# Designing a nanobody against DNA-deoxyinosine glycosylase

An arginine stands in the middle of the binding site, on a helix where its neighbors include isoleucine, threonine and alanine. Its side chain offers a binder two kinds of chemistry: a positively charged tip and a hydrocarbon stalk. The protein carrying it is our target, a DNA-deoxyinosine glycosylase from Pseudomonadota, and the binder is a nanobody of 124 residues.

Target sequence: MSTRPSSPRRGAATNPANPESAPRLAGLAPVFDAGVRVLVLGSFPGATSLQAAQYYAHARNAFWPVMAALLGEPGLPMLLYAQRLPVLLAHGVGLWDAVASCRRDGSLDTAIEAAAPSDLAELLPRLPALRAIACNGALAHRETLATLGDPGLPLLKLPSTSPAHAGLSLADKITAWRAALGPHLAWPRMPA

Starting nanobody: DVQLVESGGGLVQPGGSLRLSCAYSGSISNIAFFDWYRQAPGKERELVAGIVRNIFRNADSTNYADSVKGRFTISRDSAKNTVYLQMNSLKPEDTAVYYCNAHAVKGNSPYDYWGQGTQVTVSS

Structure prediction before any mutation:
Amino acid sequence: MSTRPSSPRRGAATNPANPESAPRLAGLAPVFDAGVRVLVLGSFPGATSLQAAQYYAHARNAFWPVMAALLGEPGLPMLLYAQRLPVLLAHGVGLWDAVASCRRDGSLDTAIEAAAPSDLAELLPRLPALRAIACNGALAHRETLATLGDPGLPLLKLPSTSPAHAGLSLADKITAWRAALGPHLAWPRMPA
Amino acid sequence: DVQLVESGGGLVQPGGSLRLSCAYSGSISNIAFFDWYRQAPGKERELVAGIVRNIFRNADSTNYADSVKGRFTISRDSAKNTVYLQMNSLKPEDTAVYYCNAHAVKGNSPYDYWGQGTQVTVSS
Repeated sequence: MSTRPSSPRRGAATNPANPESAPRLAGLAPVFDAGVRVLVLGSFPGATSLQAAQYYAHARNAFWPVMAALLGEPGLPMLLYAQRLPVLLAHGVGLWDAVASCRRDGSLDTAIEAAAPSDLAELLPRLPALRAIACNGALAHRETLATLGDPGLPLLKLPSTSPAHAGLSLADKITAWRAALGPHLAWPRMPA
Repeated sequence: DVQLVESGGGLVQPGGSLRLSCAYSGSISNIAFFDWYRQAPGKERELVAGIVRNIFRNADSTNYADSVKGRFTISRDSAKNTVYLQMNSLKPEDTAVYYCNAHAVKGNSPYDYWGQGTQVTVSS
């Protein structure tokens, strides 16, 4: 029996047969349609995102502000979550994570154990317009590469939008994400 | 503050070319990227092209609306503080007011700056 140094877990059922083990957590369902041109992959949802069942739900996560700026959709972060997803899809942006399930005590990527990869090989054929895979952070990139190898299209590593990633300013994250995604995205006309 | 002044619009026949210029000045170190937008009569404003410095590759990255790919080219000359839109093989449906947009970030707050627009008319 070993003790865990990490903070208490949130939003997950504890295994009653072995209370010292970290709970096994399941990630979020992918967001996609046949028009997806860029699939954005995180590593595994943070505790706030699991609790809300929403991608990038932590108030300090830069994902939604970055997407608002790079898509030219300044109202995006003010929409209800369900209303944000059609805006992403209209630009050809899909969402998932590289890890489908794992054991984790706390919320840090460094605490992830026993990772089971998302079945990217099953998803990718359902994305006939796909032009690139964009990994939100180094762990997402490493896990995706391990799962897919060479997918035959760009596999992009982007600076993490996590609040834990403080090394780049918001402006630098916006420019990095826009530079990587912009060439692949759709730019729909707004209705009159 | 950032100021943007568009120029180079005008009347052109189908198949012709124009080059639009957007001169920028002021607090330009805060600018993250530039876009060209257009608005045709009775339609919503739409993105045409964008340009951003890829800080990891030290090179510009560009993006285009599908309707202009292969015909329009966005570029910039940082020595002249100017962004260009080269428009080739112009069609009547390219008729619009063209706007330069600079997306800047001050502190943690994004700001958009807009020019007054320049008219492009492609007569059939």

Every structure and outcome here is computed, and no binding measurements are involved. Numbering runs sequentially along each chain, without an antibody numbering scheme.

The arginine is the target's R178. In the starting model, the binder's D35 forms a salt bridge with it and N63 forms a hydrogen bond, while F33 and V52 rest against it. Each candidate is compared with the working design, the best so far, which at first is the starting nanobody. Mutations are always in the binder.

## F33→L

F33→L, in CDR1, is predicted to bind worse. The phenylalanine lies against the target's I174 and R178, whereas the leucine touches R131 and P154, because the nanobody now docks differently. Leucine is still hydrophobic, but it may lack the broad, flat face needed to hold the original arrangement.

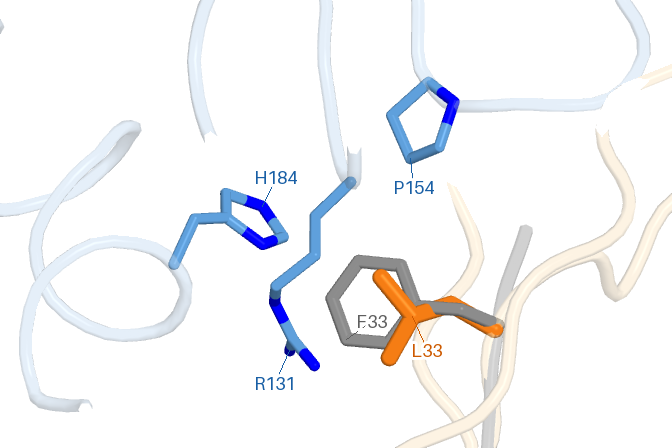
F33→L near the target's R131, P154 and H184, with the old binder laid onto the new pose, the old side chain gray, the new one orange and target residues blue. Here and below, any dashes link polar atoms that lie close in one sampled model; only those that persist from model to model count as bonds in the text.

## F33→Q

F33→Q comes out far behind in the prediction. The ring's contacts with the target's I174 and R178 give way to a complex that cannot be placed with confidence. Taken with the leucine result, this suggests that the position benefits from an aromatic ring, which can cover both an aliphatic side chain and an arginine.

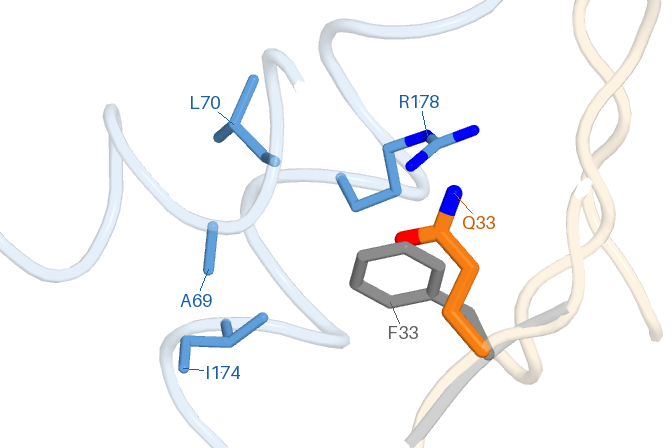
F33→Q laid onto the earlier pose, with the target's A69, L70, I174 and R178.

## D35→S

D35→S, also in CDR1, is computed to be strongly unfavorable. Aspartate pairs with the target's R178, and with serine no reliable binding mode emerges. A short, neutral hydroxyl is probably a poor substitute for a carboxylate facing an arginine.

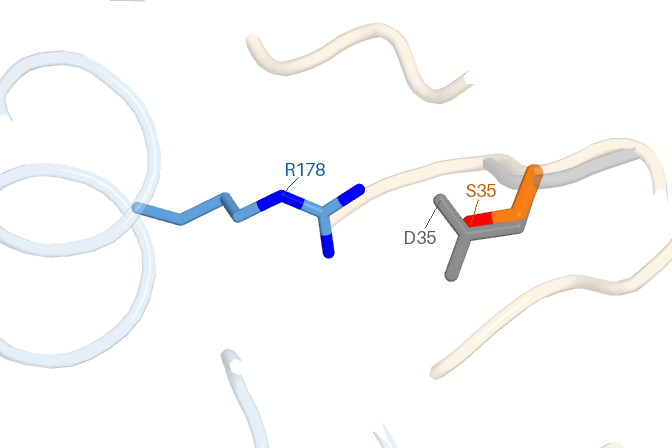
D35→S superimposed on the earlier pose, beside the target's R178.

## D35→E

D35→E is predicted to bind much worse. Glutamate keeps the negative charge that meets the target's R178, yet the docking becomes uncertain. Charge alone is therefore not enough, and the extra methylene may carry the carboxylate past the spot where it fits.

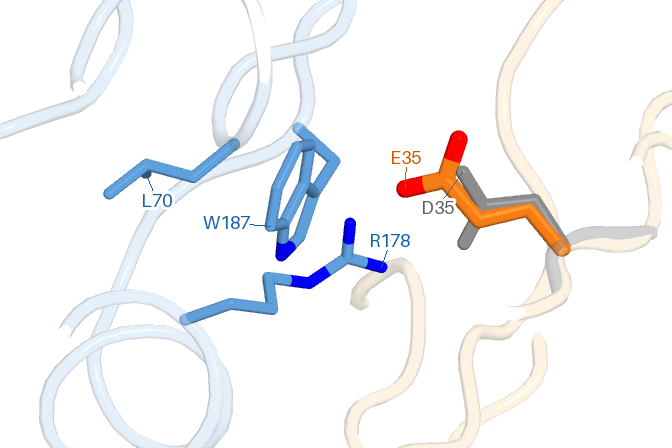
D35→E placed on the earlier pose, with the target's L70, R178 and W187.

## D35→F

With D35→F, the candidate falls far behind in the prediction. The salt bridge to the target's R178 is no longer possible, and no dependable pose takes its place. An aromatic ring suits position 33, but here it seems unable to stand in for a compact acid.

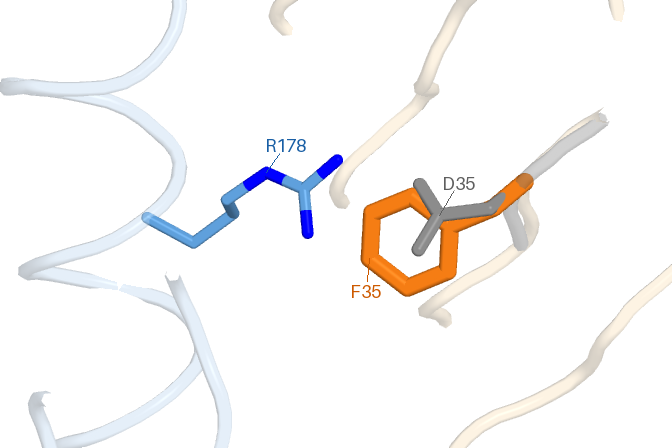
D35→F overlaid on the earlier pose, next to the target's R178.

## G50→E

G50→E, in CDR2, is computed to be highly unfavorable. The glycine only grazes the target's R178, and the glutamate variant has no well-defined placement. Another acid near an arginine can look attractive, but glycine may be leaving space that a long side chain would crowd.

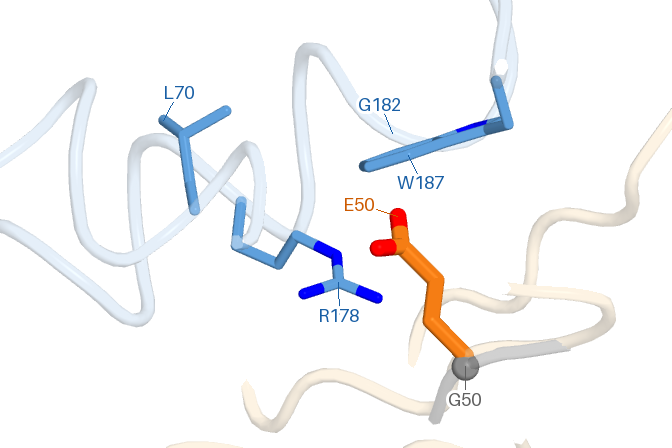
G50→E laid onto the earlier pose, among the target's L70, R178, G182 and W187.

## N54→W

The CDR2 mutation N54→W is predicted to bind far worse. Asparagine sits against the target's A179, while tryptophan leaves the binding mode unresolved. An alanine on a helix offers little surface, so the large indole may be hard to accommodate, or it may disturb the loop.

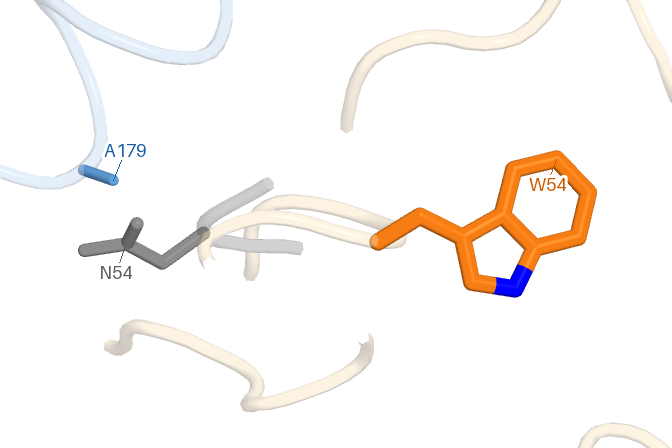
N54→W set on the earlier pose, beside the target's A179.

## V52→Q

V52→Q comes out a long way behind in the prediction. This CDR2 valine nestles against the target's T175, R178 and A179, across a turn of the helix, and with glutamine the model settles on no trustworthy complex. A longer, polar side chain plausibly fits this shallow surface poorly.

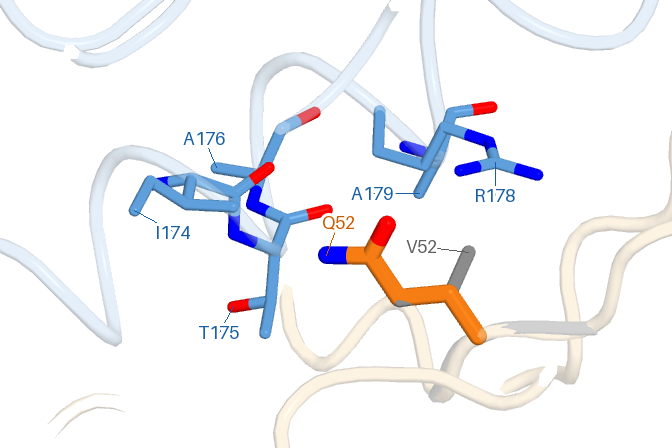
V52→Q superimposed on the earlier pose, with the target's I174, T175, A176, R178 and A179.

## V52→T

V52→T is computed to be very unfavorable. Valine's contacts with the target's T175, R178 and A179 again give way to uncertain docking. Threonine has almost the same shape, with a hydroxyl replacing one methyl. Since both substitutions add polarity, the likeliest reading is that this spot needs a nonpolar side chain.

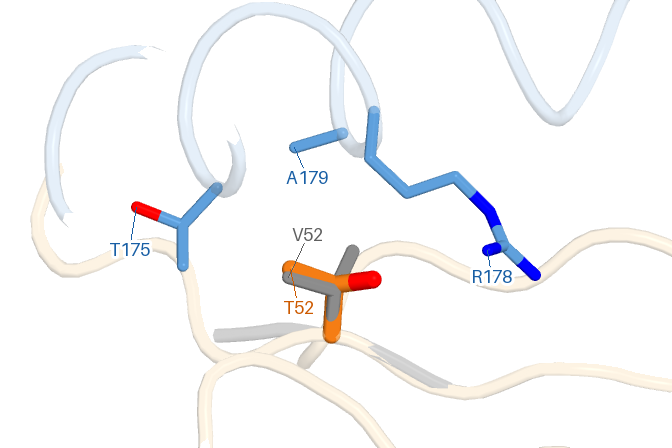
V52→T placed on the earlier pose, with the target's T175, R178 and A179.

## A32→P

For A32→P, in CDR1, the prediction is much worse binding. Alanine just brushes the target's T175, and the proline variant cannot be positioned reliably. So light a contact hardly explains the result. Proline restricts the backbone and removes its amide hydrogen, which could distort the loop next to F33.

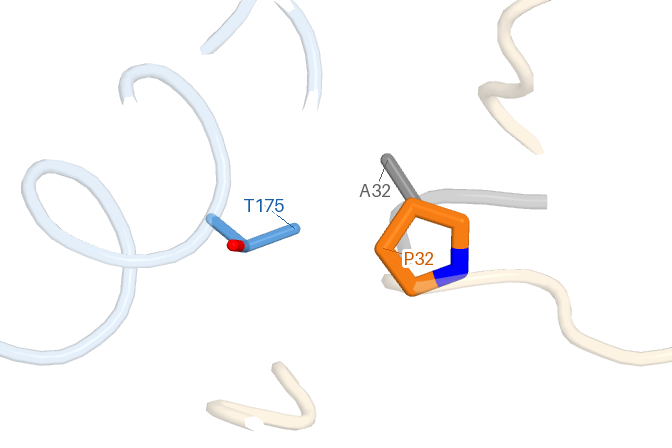
A32→P overlaid on the earlier pose, near the target's T175.

## I55→V

I55→V, in CDR2, comes out ahead in the prediction. Isoleucine leans on the target's D172, whereas the shorter valine makes no consistent contact with the target. Pulling a hydrophobic group away from a carboxylate might let the acid stay better hydrated, though the contacts do not establish a cause. The mutation is carried into the working design.

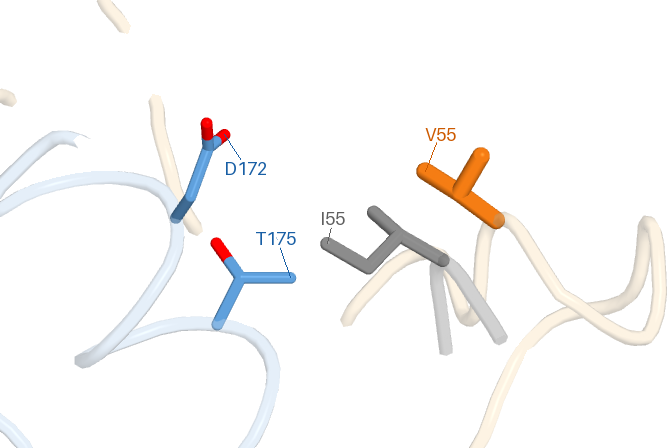
I55→V with the target's D172 and T175.

## A32→N

A32→N is predicted to bind far worse than the working design, which now includes V55. Alanine's light touch on the target's T175 disappears, and asparagine finds no lasting partner. The pose also shifts: the binder's E44 loses the target's M190 and P191, and E46 loses its salt bridge to R189. Together with the proline result, this suggests that position 32 needs a small side chain that leaves the loop undisturbed.

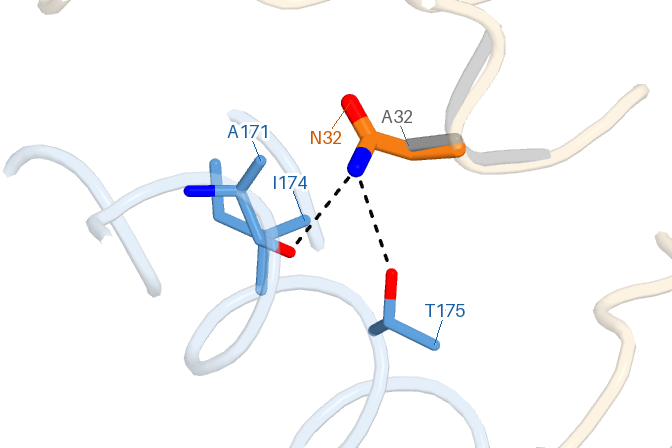
A32→N with the target's A171, I174 and T175.

## H103→L

H103→L, in CDR3, is predicted to bind better. Histidine touches the target's A69, and leucine keeps that contact while also reaching I174. These nonpolar residues lie on separate helices, and an aliphatic side chain probably spans them more comfortably than a polar imidazole does.

The pose shifts too. The binder's A32 now meets I174 and makes a backbone hydrogen bond with T175, and F33 gains contact with R189. The binder's K43 no longer sits near the like-charged R189, although E44 gives up M190 and P191. The predicted benefit may thus come from the whole rearrangement. L103 joins V55 in the working design.

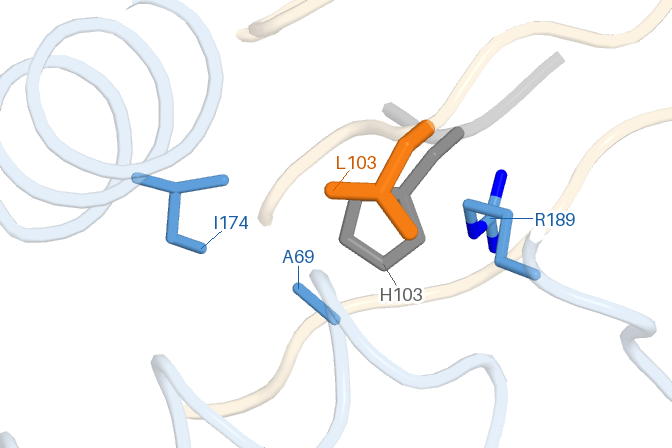
H103→L with the target's A69, I174 and R189.

## D35→W

D35→W lands far behind the working design in the prediction. By now the aspartate forms salt bridges with both R178 and R189 of the target, and tryptophan yields no credible pose. As with phenylalanine, a bulky neutral ring apparently cannot make up for the lost charge pairing.

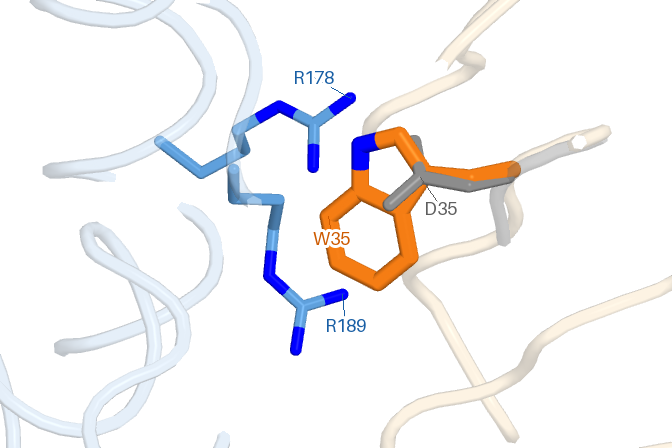
D35→W laid onto the earlier pose, with the target's R178 and R189.

## D35→K

D35→K is computed to be severely unfavorable. In place of an acid paired with the target's R178 and R189, it supplies a positive charge, and the complex becomes ill-defined. Repulsion is a likely contributor. Across all the substitutions here, the position appears to require both the charge and the short reach of aspartate.

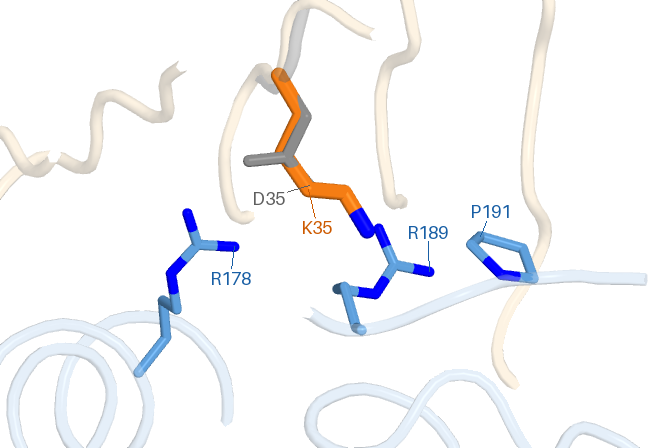
D35→K set on the earlier pose, with the target's R178, R189 and P191.

## F34→E

F34→E, in CDR1, is predicted to bind much worse. Phenylalanine makes only glancing contact with the target's R178, and glutamate makes none that persists. The binder's N54 also loses its contact with A179. These small changes do not readily explain so large an effect. This position usually faces a nanobody's core, where a charge could unsettle the loops above it.

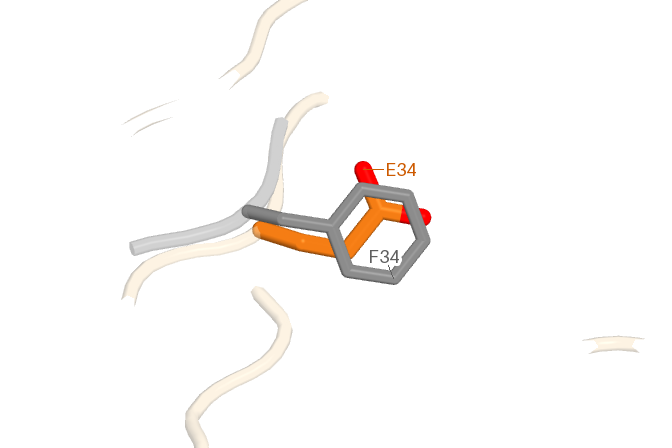
F34→E, with no target residue close enough to be drawn.

## The resulting design

The best design is I55→V + H103→L. It comes out far ahead of the starting nanobody in the prediction, and its interface is modelled with confidence.

Final sequence: DVQLVESGGGLVQPGGSLRLSCAYSGSISNIAFFDWYRQAPGKERELVAGIVRNVFRNADSTNYADSVKGRFTISRDSAKNTVYLQMNSLKPEDTAVYYCNALAVKGNSPYDYWGQGTQVTVSS

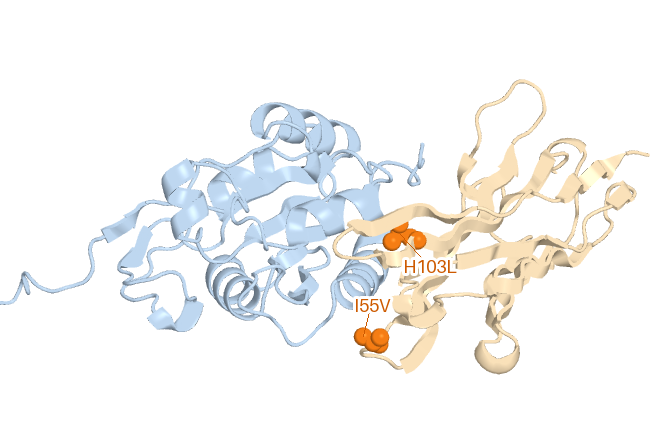
The whole final complex, with the target pale blue, the binder pale orange and the side chains that differ from the start shown as orange spheres.

## What this target wants from a binder

The predictions favor a short acid facing the target's R178 and R189, supplied by the binder's D35, and an aromatic ring at position 33 covering I174 and both arginines. Along the helix, they favor compact side chains: A32 beside I174 and T175, nonpolar V52 against T175, R178 and A179, and N54 at A179. Leucine is preferred to histidine at position 103, between the target's A69 and I174, and valine to isoleucine at position 55.

Other binder residues complete the modelled interface, though no mutation tests them. V105 contacts the target's L170 and A171, and P110 contacts P65 and A69. At R189, D112 forms a salt bridge, N101 a hydrogen bond and Y37 a hydrogen bond to the backbone, while Y37 and W114 rest against P191.

The predictions argue against replacing D35, even with glutamate, against giving up the ring at 33, and against polarity at 52. They also disfavor glutamate at 34 or 50, tryptophan at 54, and proline or asparagine at 32. Several of those positions scarcely touch the target, so a light contact does not mean that a residue is free to change.